# Side-Chain Swaps in a Minibinder for an SRPBCC Family Protein from Nocardia

The target is an SRPBCC family protein from Nocardia, possibly one domain of it.

Target sequence: MAFAIQRTIDAPIEVVFDWLAEVTNYARVPGIFRAISTSPGAPDPRGVGLRREVSAAGVLFSEEITEFTPPSRIGYVVRRSKPSLPHRGGTIELRPEGDRTLVVWTIFFQVSTPVIGKAATALGAVALGAGFRLILATAARECRRGVRS

Starting binder: DEEEEEEEKRYYAMARFFQFFLKFLKKKKKTREDFEEMYKEYEEAYEILKDDPEYRKALEWFYKWLEEELRKNEEKKQ

A model of the two together, with the target as the first chain:
């Protein structure tokens, strides 16, 4: 199952891509307390095979980059989370719109049980959507400031 | 823009509520105080989010779930 969020960011695609590809930027998002790279990708250190850990809202997500096409696409999987949540991964797609960038973030999730998991998944999906929208809001603010400086 | 700031306020309220919900789930043994705190966080979030149908429905489901969890917890003590 999947849902998507989107935001147009007032910055060039390369600036936006670089912000989203650097996991340590996520630590400045409200509710994310830690975001680090734990093992680099290859041949691009930010790319396929990169492993990272993100601590957000009391959840530790252990993720791996599986797709990496600068400046337009990043794909990742959630290898595990603690506590266990149905967020399985996502894709971030970027398209230029003049001097601005449209970002479409598609989030994949899986229901783990037919009854209780369905209800908890629905609440979790709504909360995850809110969290990802905060990430894009932070990116928008920082990309504008970064371009000017 | 004021409408964008209001949307982000709702996103933040939902994310903050979910953080407390996960904290509540992590505790294996839940006290009366834990339930009272969770109800308080629900009420605060609901007041901010009730006019958005998606968030309202999610929070109303949560309230029903919390009522049932409280009932189960009280049965364990008997």
């Amino acid at each position: 199952m999947a849902f998507a969020i989107q935001r147009t960011i007032d910055a060039p695609i390369e600036v936006v891509f670089d912000w989203l590809a650097e996991v340590t930027n996520y630590a400045r998002v409200p509710g994310i307390f830690r975001a680090i790279s734990t093992s680099p990708g290859a041949p691009d250190p930010r790319g396929v095979g990169l492993r990272r850990e993100v601590s957000a809202a009391g959840v530790l997500f252990s993720e791996e980059i599986t797709e990496f096409t600068p400046p337009s696409r990043i794909g990742y999987v959630v290898r595990r989370s603690k506590p266990s949540l149905p967020h399985r991964g996502g894709t971030i797609e970027l398209r230029p719109e003049g001097d601005r960038t449209l970002v479409v973030w598609t989030i994949f999730f899986q229901v783990s049980t037919p009854v209780i998991g369905k209800a908890a998944t629905a609440l979790g999906a709504v909360a995850l959507g809110a969290g990802f929208r905060l990430i894009l809001a932070t990116a928008a603010r920082e990309c504008r400031r970064g371009v000017r400086s | 823009d004021e409408e964008e700031e209001e949307e982000e306020k709702r996103y933040y309220a939902m994310a903050r509520f979910f953080q407390f919900f996960l904290k509540f789930l992590k505790k294996k043994k839940k006290t009366r105080e834990d339930f009272e705190e969770m109800y308080k966080e629900y009420e605060e979030a609901y007041e901010i989010l009730k006019d958005d149908p998606e968030y309202r429905k999610a929070l109303e489901w949560f309230y029903k779930w919390l009522e049932e969890e409280l009932r189960k917890n009280e049965e364990k003590k008997q």

Every structure and every binding effect described here is a computed prediction, and nothing has been measured.

## 1. Phe18 to Leu with Ala58 to Pro

The first variant joins two swaps, Phe18 to Leu in the binder's first helix and Ala58 to Pro in its third. It is expected to bind about as well as the starting design, which remains the incumbent. Phe18 sits against the target's Leu123, Gly124 and Ala127; Leu18 keeps the last two but loses Leu123. Position 58 rests on the target's Val126 either way. The whole pose also shifts, rearranging the charged contacts near the start of the first helix, so the contacts cannot show what either swap does alone.

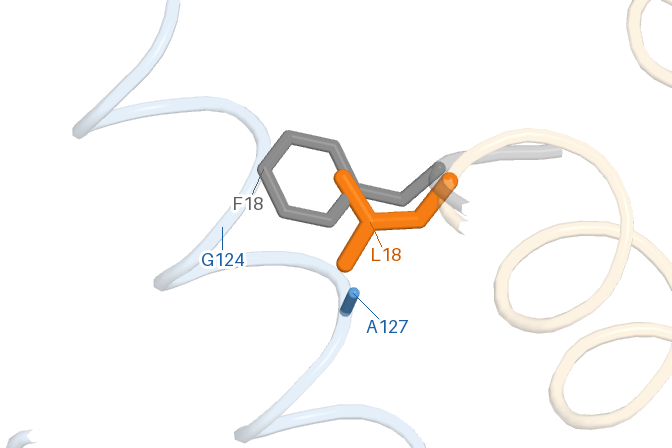
Phe18 to Leu, with the old binder laid onto the new pose, near the target's Gly124 and Ala127; the old side chain is gray, the new one orange and the target's residues blue. Only one of the repeated predictions is pictured each time, with dashes for its possible hydrogen bonds; the text follows the consensus of the predictions, so the two can differ.

## 2. Tyr11 to Phe with Trp61 to Tyr

Again starting from the original design, this variant pairs Tyr11 to Phe in the first helix with Trp61 to Tyr in the third. It is expected to be a stronger binder, by a plain margin, and becomes the incumbent. Tyr11 packs against the target's Ala130, Arg133 and Leu134; Phe11 keeps Ala130 and Leu134 and meets Gly131 instead of Arg133. Position 61 stays on the target's Ala119. A ring without a hydroxyl probably suits the nonpolar Ala130 and Leu134, but the pose shifts too, and the gain cannot be assigned to one swap. Among the changes, the binder's Asp1 now forms a salt bridge with the target's Arg144.

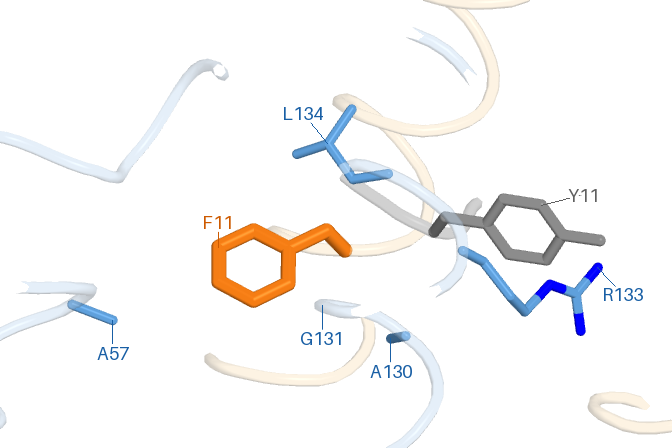
Tyr11 to Phe, with the target's Ala57, Ala130, Gly131, Arg133 and Leu134.

## 3. Glu3 to Gln with Phe11 to Trp

Both swaps here lie in the first helix of the new incumbent: Glu3 to Gln and Phe11 to Trp. The pair is expected to be a far weaker binder, so the incumbent stays. Glu3 holds a salt bridge with the target's Arg7, and neutral Gln3 cannot, leaving only a faint contact. Trp11 actually reaches more of the target than Phe11 does, adding Pro30 and Ala57 to its packing and a hydrogen bond to the backbone of Pro30. Losing the charge at position 3 may contribute, but the contacts do not account for so large a predicted drop, nor do they divide it between the swaps.

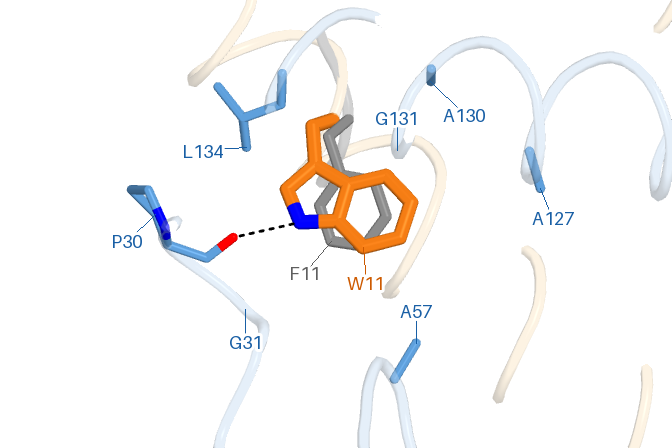
Phe11 to Trp, with the target's Pro30, Gly31, Ala57, Ala127, Ala130, Gly131 and Leu134.

## 4. Tyr55 to Gln

With Tyr55 to Gln, in the third helix, the variant is expected to be a much weaker binder than the incumbent, which is kept. Tyr55 lies across the target's Val126, Ala130 and Arg133, while Gln55 holds on to Val126 alone. The likely reason is the loss of the aromatic ring: a smaller, polar side chain offers less nonpolar surface to Val126 and Ala130.

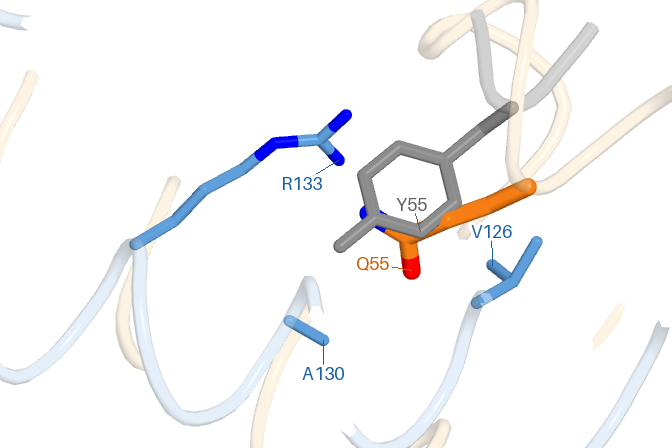
Tyr55 to Gln, with the target's Val126, Ala130 and Arg133.

## 5. Asp1 to Ser

Asp1 to Ser alters the loop at the very start of the binder. The result is expected to be a weaker binder, and the incumbent is unchanged. Asp1 packs against the target's Arg141 and makes a salt bridge with its Arg144. Ser1 has only a marginal contact with Arg141 and no salt bridge. Since the target offers two positive side chains here, removing a negative charge plausibly explains the predicted loss.

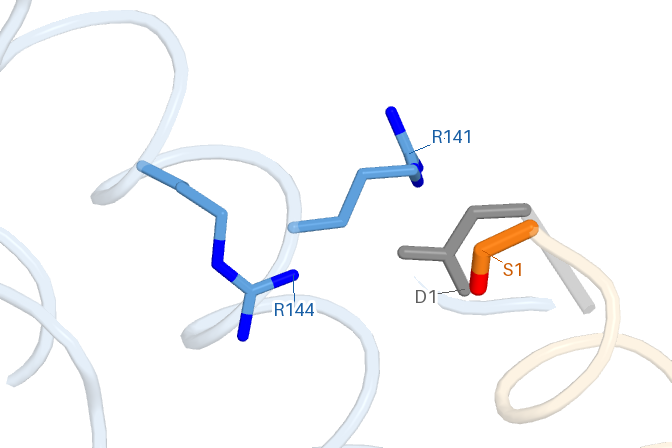
Asp1 to Ser, with the target's Arg141 and Arg144.

## 6. Met14 to Ile

Met14 to Ile, in the first helix, makes no real difference to the predicted binding, and the incumbent carries on with Met14. Met14 touches the target's Leu123, Val126 and Ala127, whereas Ile14 keeps only Ala127. On contacts alone one might expect a penalty, so they do not explain this result. Both side chains are nonpolar, which may be what matters most at this spot.

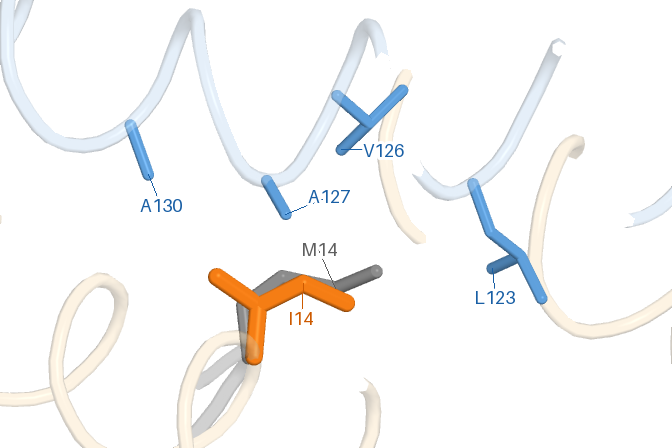
Met14 to Ile, with the target's Leu123, Val126, Ala127 and Ala130.

## 7. Phe18 to Ile

Position 18 returns, this time alone, as Phe18 to Ile. The variant is expected to be a weaker binder, and the incumbent keeps its Phe. Phe18 packs against the target's Leu123, Gly124 and Ala127; Ile18 retains Leu123 and Ala127 but gives up Gly124. Ile is still nonpolar, so the inferred cost lies in its smaller size and missing ring.

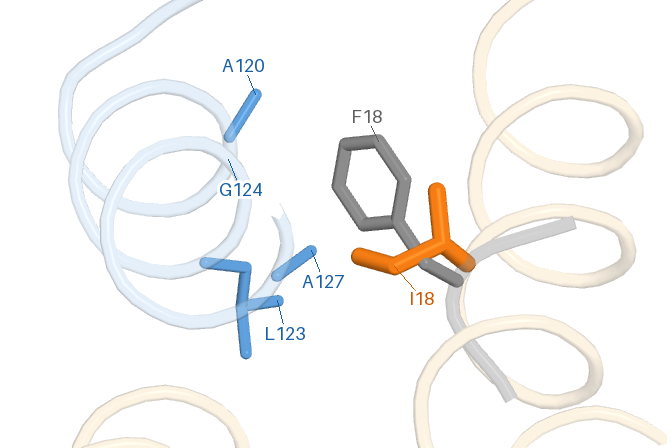
Phe18 to Ile, with the target's Ala120, Leu123, Gly124 and Ala127.

## 8. Asp52 to Tyr with Tyr55 to Trp

This variant combines Asp52 to Tyr, in the loop before the third helix, with Tyr55 to Trp in that helix. Together they are expected to give a far weaker binder, and the incumbent stands. In the incumbent, Asp52 forms a salt bridge with the target's Arg133, and Tyr55 packs against Val126, Ala130 and Arg133. The variant's complex is not predicted reliably enough to read new contacts. Tyr52 cannot supply the lost negative charge, which may matter, but the two swaps cannot be separated.

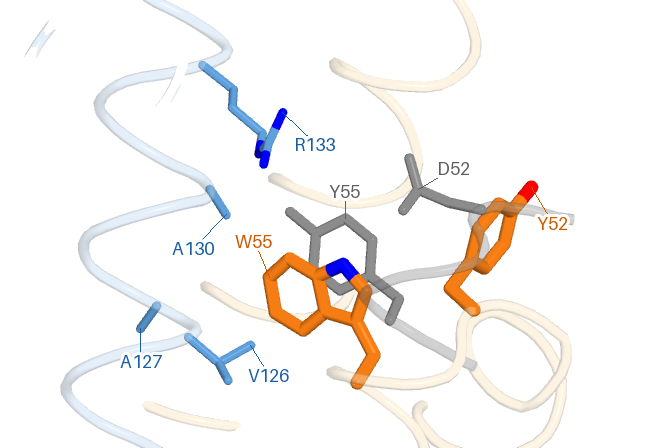
Tyr55 to Trp and Asp52 to Tyr, with the target's Val126, Ala127, Ala130 and Arg133.

## 9. Glu8 to Leu with Phe21 to Leu

Two first-helix positions become Leu at once, Glu8 and Phe21. A much weaker binder is expected, and the incumbent is retained. Position 8 packs against the target's Pro30 and Leu134 both before and after. Phe21 touches Ala119, Ala120 and Leu123, while Leu21 keeps only Leu123. The reduced reach at position 21 is the more visible change, yet this pair cannot prove that it causes the predicted loss.

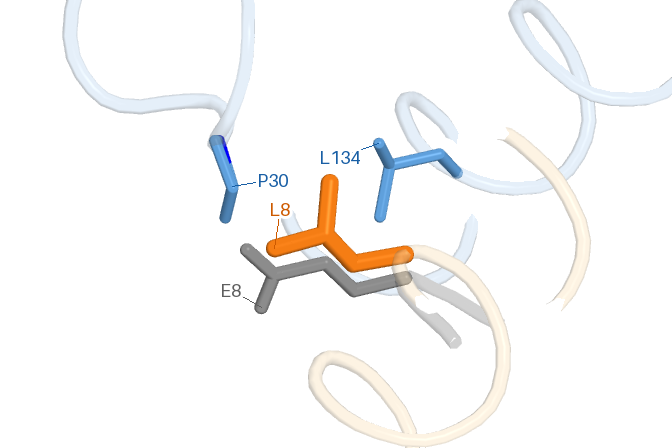
Glu8 to Leu, with the target's Pro30 and Leu134.

## 10. Phe18 to Leu

Phe18 to Leu now appears without the Pro58 that accompanied it on the starting design. Against the present incumbent it is expected to be a weaker binder, so Phe18 remains. Its packing on the target's Leu123, Gly124 and Ala127 shrinks to a slight touch on Ala127. As with Ile18, a smaller side chain without a ring probably fills this site less well.

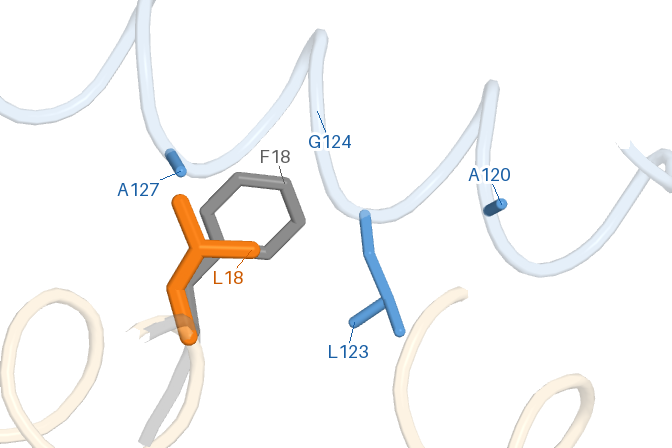
Phe18 to Leu, with the target's Ala120, Leu123, Gly124 and Ala127.

## 11. Phe17 to Glu

One turn of mind away from size, Phe17 to Glu puts a charge into the first helix. The variant is expected to be a far weaker binder, and the incumbent holds. Phe17 packs against the target's Leu123, which Glu17 scarcely meets. A negative charge is a poor partner for a nonpolar Leu, the likeliest reason for the predicted drop. A salt bridge between the binder's Glu54 and the target's Arg133 also disappears.

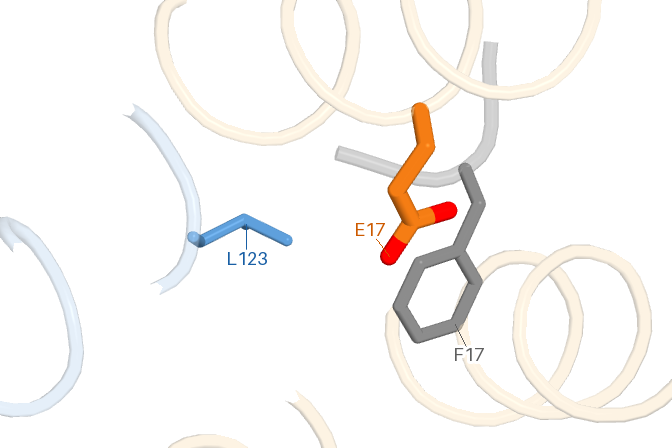
Phe17 to Glu, with the target's Leu123.

## 12. Glu8 to Asp with Met14 to Val

Here Glu8 to Asp and Met14 to Val, both in the first helix, are made together. The predicted outcome is a far weaker binder, and the incumbent is not replaced. Glu8 had packed on the target's Pro30 and Leu134, and Met14 on Leu123, Val126 and Ala127. No trustworthy placement emerges for the variant, so its contacts cannot be compared. Both new side chains are shorter, but whether either one is responsible stays open.

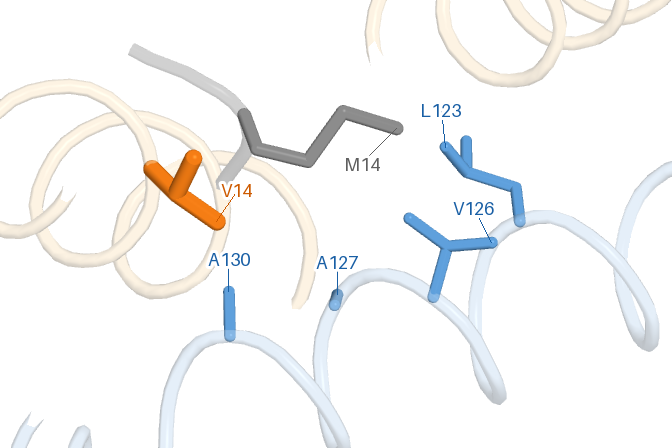
Met14 to Val, with the target's Leu123, Val126, Ala127 and Ala130.

## 13. Phe18 to Asn

Phe18 to Asn tests a polar side chain at this first-helix position. It is expected to be a weaker binder than the incumbent, which goes on unchanged. Phe18's packing against the target's Leu123, Gly124 and Ala127 fades to faint contact with Leu123 and Ala127. Asn is small and polar, so it presumably gives these nonpolar neighbors little to pack against.

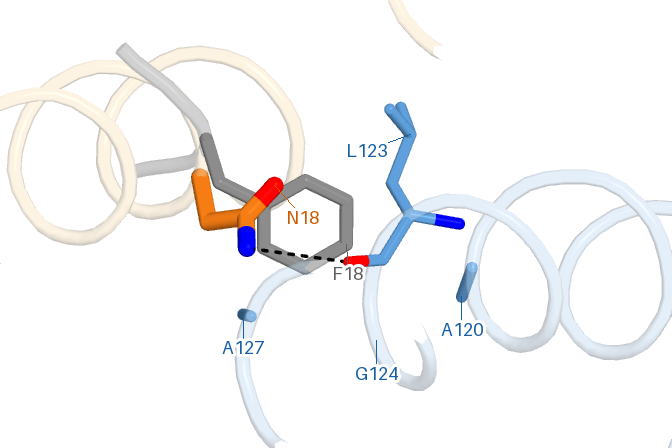
Phe18 to Asn, with the target's Ala120, Leu123, Gly124 and Ala127.

## 14. Phe11 to Arg

Phe11 to Arg replaces a first-helix ring with a long, positively charged side chain. The variant is expected to be a far weaker binder, leaving the incumbent in place. Phe11 packs on the target's Ala130, Gly131 and Leu134. With Arg11, the complex is no longer modelled with confidence, so there are no new contacts to interpret. A charge is probably unwelcome against nonpolar Ala130 and Leu134.

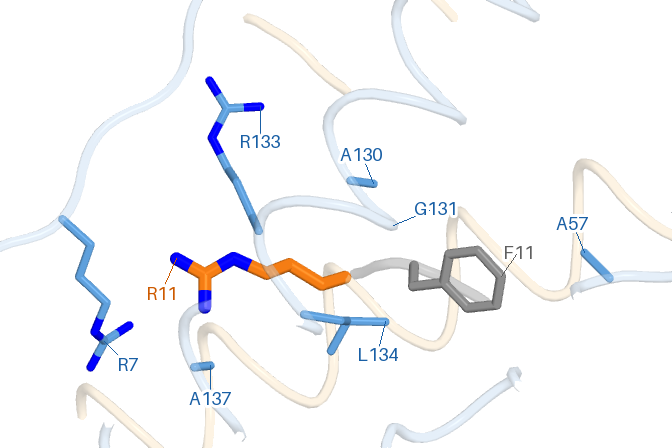
Phe11 to Arg, with the target's Arg7, Ala57, Ala130, Gly131, Arg133, Leu134 and Ala137.

## 15. Glu7 to Met

Changing Glu7 to Met, also in the first helix, is expected to produce a weaker binder, and the incumbent keeps Glu7. Both side chains pack against the target's Arg133, Leu134 and Ala137, but only Glu7 adds a salt bridge with Arg133. Because the packing survives, the lost charge is the likely reason. Asp1's contacts with the target's Arg141 and Arg144 vanish as well.

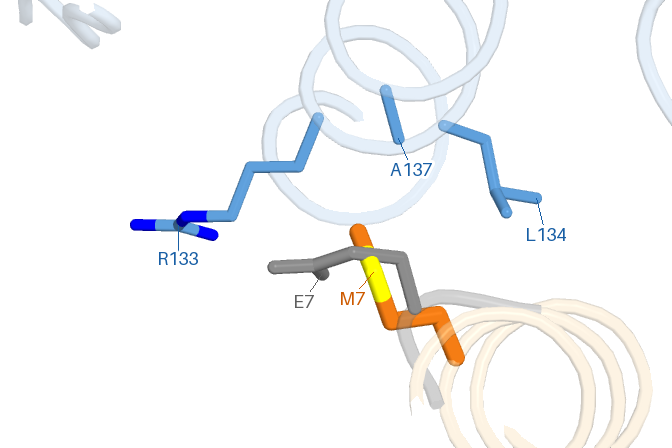
Glu7 to Met, with the target's Arg133, Leu134 and Ala137.

## 16. Glu54 to Trp

Glu54 to Trp lies at the start of the third helix. This variant is expected to be a far stronger binder and becomes the new incumbent. Glu54 makes a salt bridge with the target's Arg133; Trp54 gives that up and packs against Val126, Gly129 and Arg133. The swap stands alone, so the predicted gain belongs to it. A large aromatic side chain probably covers this surface better than a charged one.

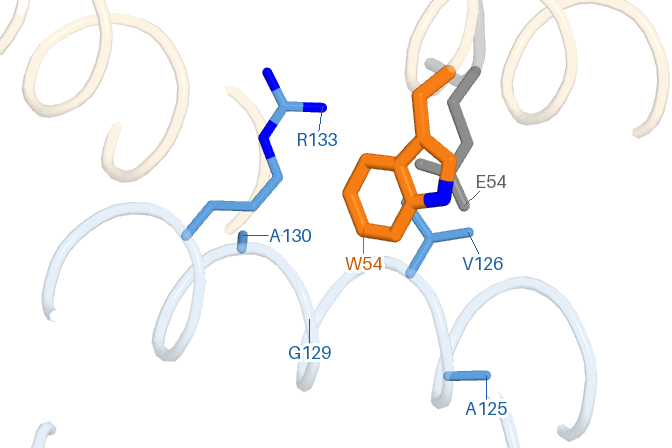
Glu54 to Trp, with the target's Ala125, Val126, Gly129, Ala130 and Arg133.

## 17. Glu8 to Leu with Trp54 to Lys

Working from the Trp54 incumbent, this variant couples Glu8 to Leu in the first helix with Trp54 to Lys in the third. It is expected to be a far weaker binder and is not carried forward. Trp54's packing on the target's Val126, Gly129 and Arg133 cannot be traced into the variant, whose pose is too uncertain to read. Lys54 would bring a positive charge towards Arg133, a plausible drawback, though Leu8 may share in the predicted loss.

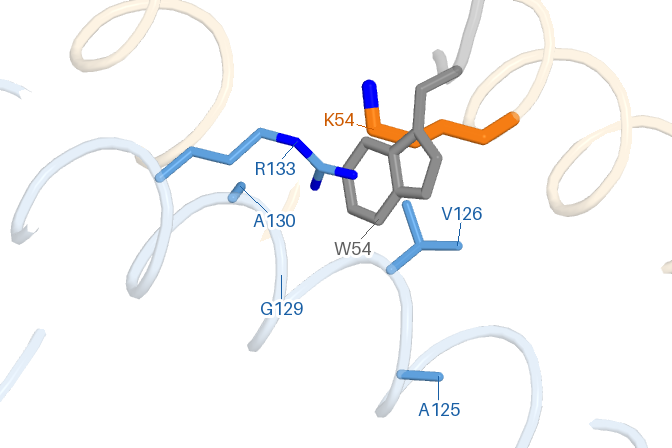
Trp54 to Lys, with the target's Ala125, Val126, Gly129, Ala130 and Arg133.

## 18. Phe21 to Leu

Phe21 to Leu, seen earlier beside Leu8, is now the only swap. It is expected to be a much weaker binder, and the incumbent retains Phe21. Phe21 packs against the target's Ala119, Ala120 and Leu123, whereas Leu21 has just a light contact with Leu123. The smaller side chain without a ring is the probable cause. On this background, the swap is enough by itself for a large predicted loss.

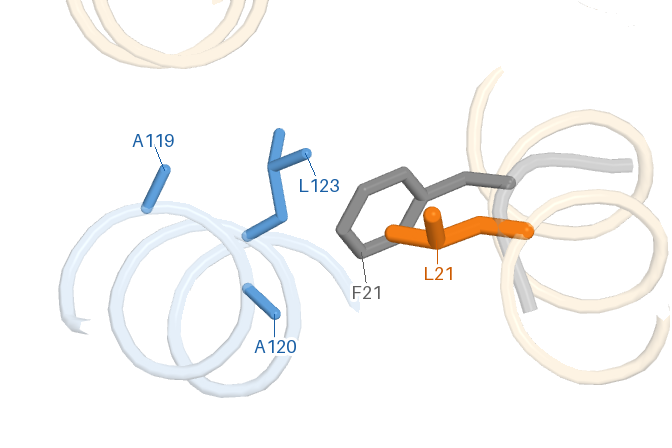
Phe21 to Leu, with the target's Ala119, Ala120 and Leu123.

## 19. Lys28 to Pro

Lys28 to Pro changes a loop between helices. Its predicted binding is about level with the incumbent's, so Lys28 stays. Neither side chain has a lasting contact with the target, which fits the lack of effect.

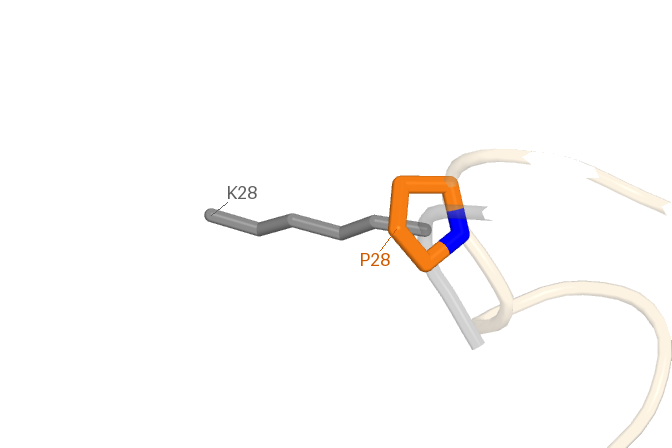
Lys28 to Pro, in a region where no target residue is close enough to be drawn.

## The resulting design

The best design overall is the Trp54 variant, which differs from the start by Tyr11 to Phe, Trp61 to Tyr and Glu54 to Trp. It is expected to be a far stronger binder than the starting design.

Final binder: DEEEEEEEKRFYAMARFFQFFLKFLKKKKKTREDFEEMYKEYEEAYEILKDDPWYRKALEYFYKWLEEELRKNEEKKQ

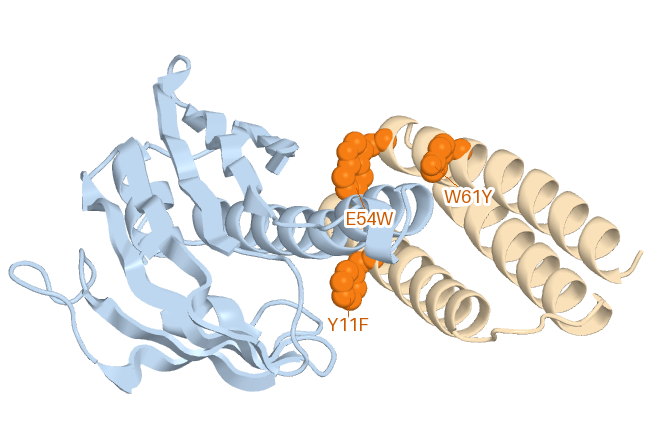
The whole final complex, with the target pale blue, the binder pale orange and the side chains that differ from the start shown as orange spheres.

## What this target wants from a binder

The predictions favor a row of aromatic side chains on the first helix. Phe17, Phe18 and Phe21 gather around the target's Leu123 and its neighbors. Leu, Ile and Asn all fall short of Phe at position 18 in the later design, as does Leu at 21, and Glu is strongly disfavored at 17. Phe also looks suitable at position 11, beside the target's Ala130 and Leu134; Arg is strongly disfavored there, while Trp was tried only alongside another swap. Position 14 appears to tolerate Met or Ile, with Val unresolved.

On the third helix, the predictions favor Trp54 and Tyr55 over the target's Val126, close to Arg133. Gln is a poor replacement for Tyr55, and the doubts about Lys54 and Trp55 come from paired swaps.

Around this nonpolar core, the target's arginines call for negative charge. Asp1 and Glu7 are each supported by a single swap, and Glu3 and Asp52 more tentatively by pairs. Yet Glu54 shows that a salt bridge is not always the best use of a position: there, broad aromatic packing is predicted to do far better. The main things to avoid are charged side chains facing Leu123 or Ala130, trimmed-down aromatics, and neutral replacements for acids that meet arginines. The role of Glu8 remains open, since it never changed alone.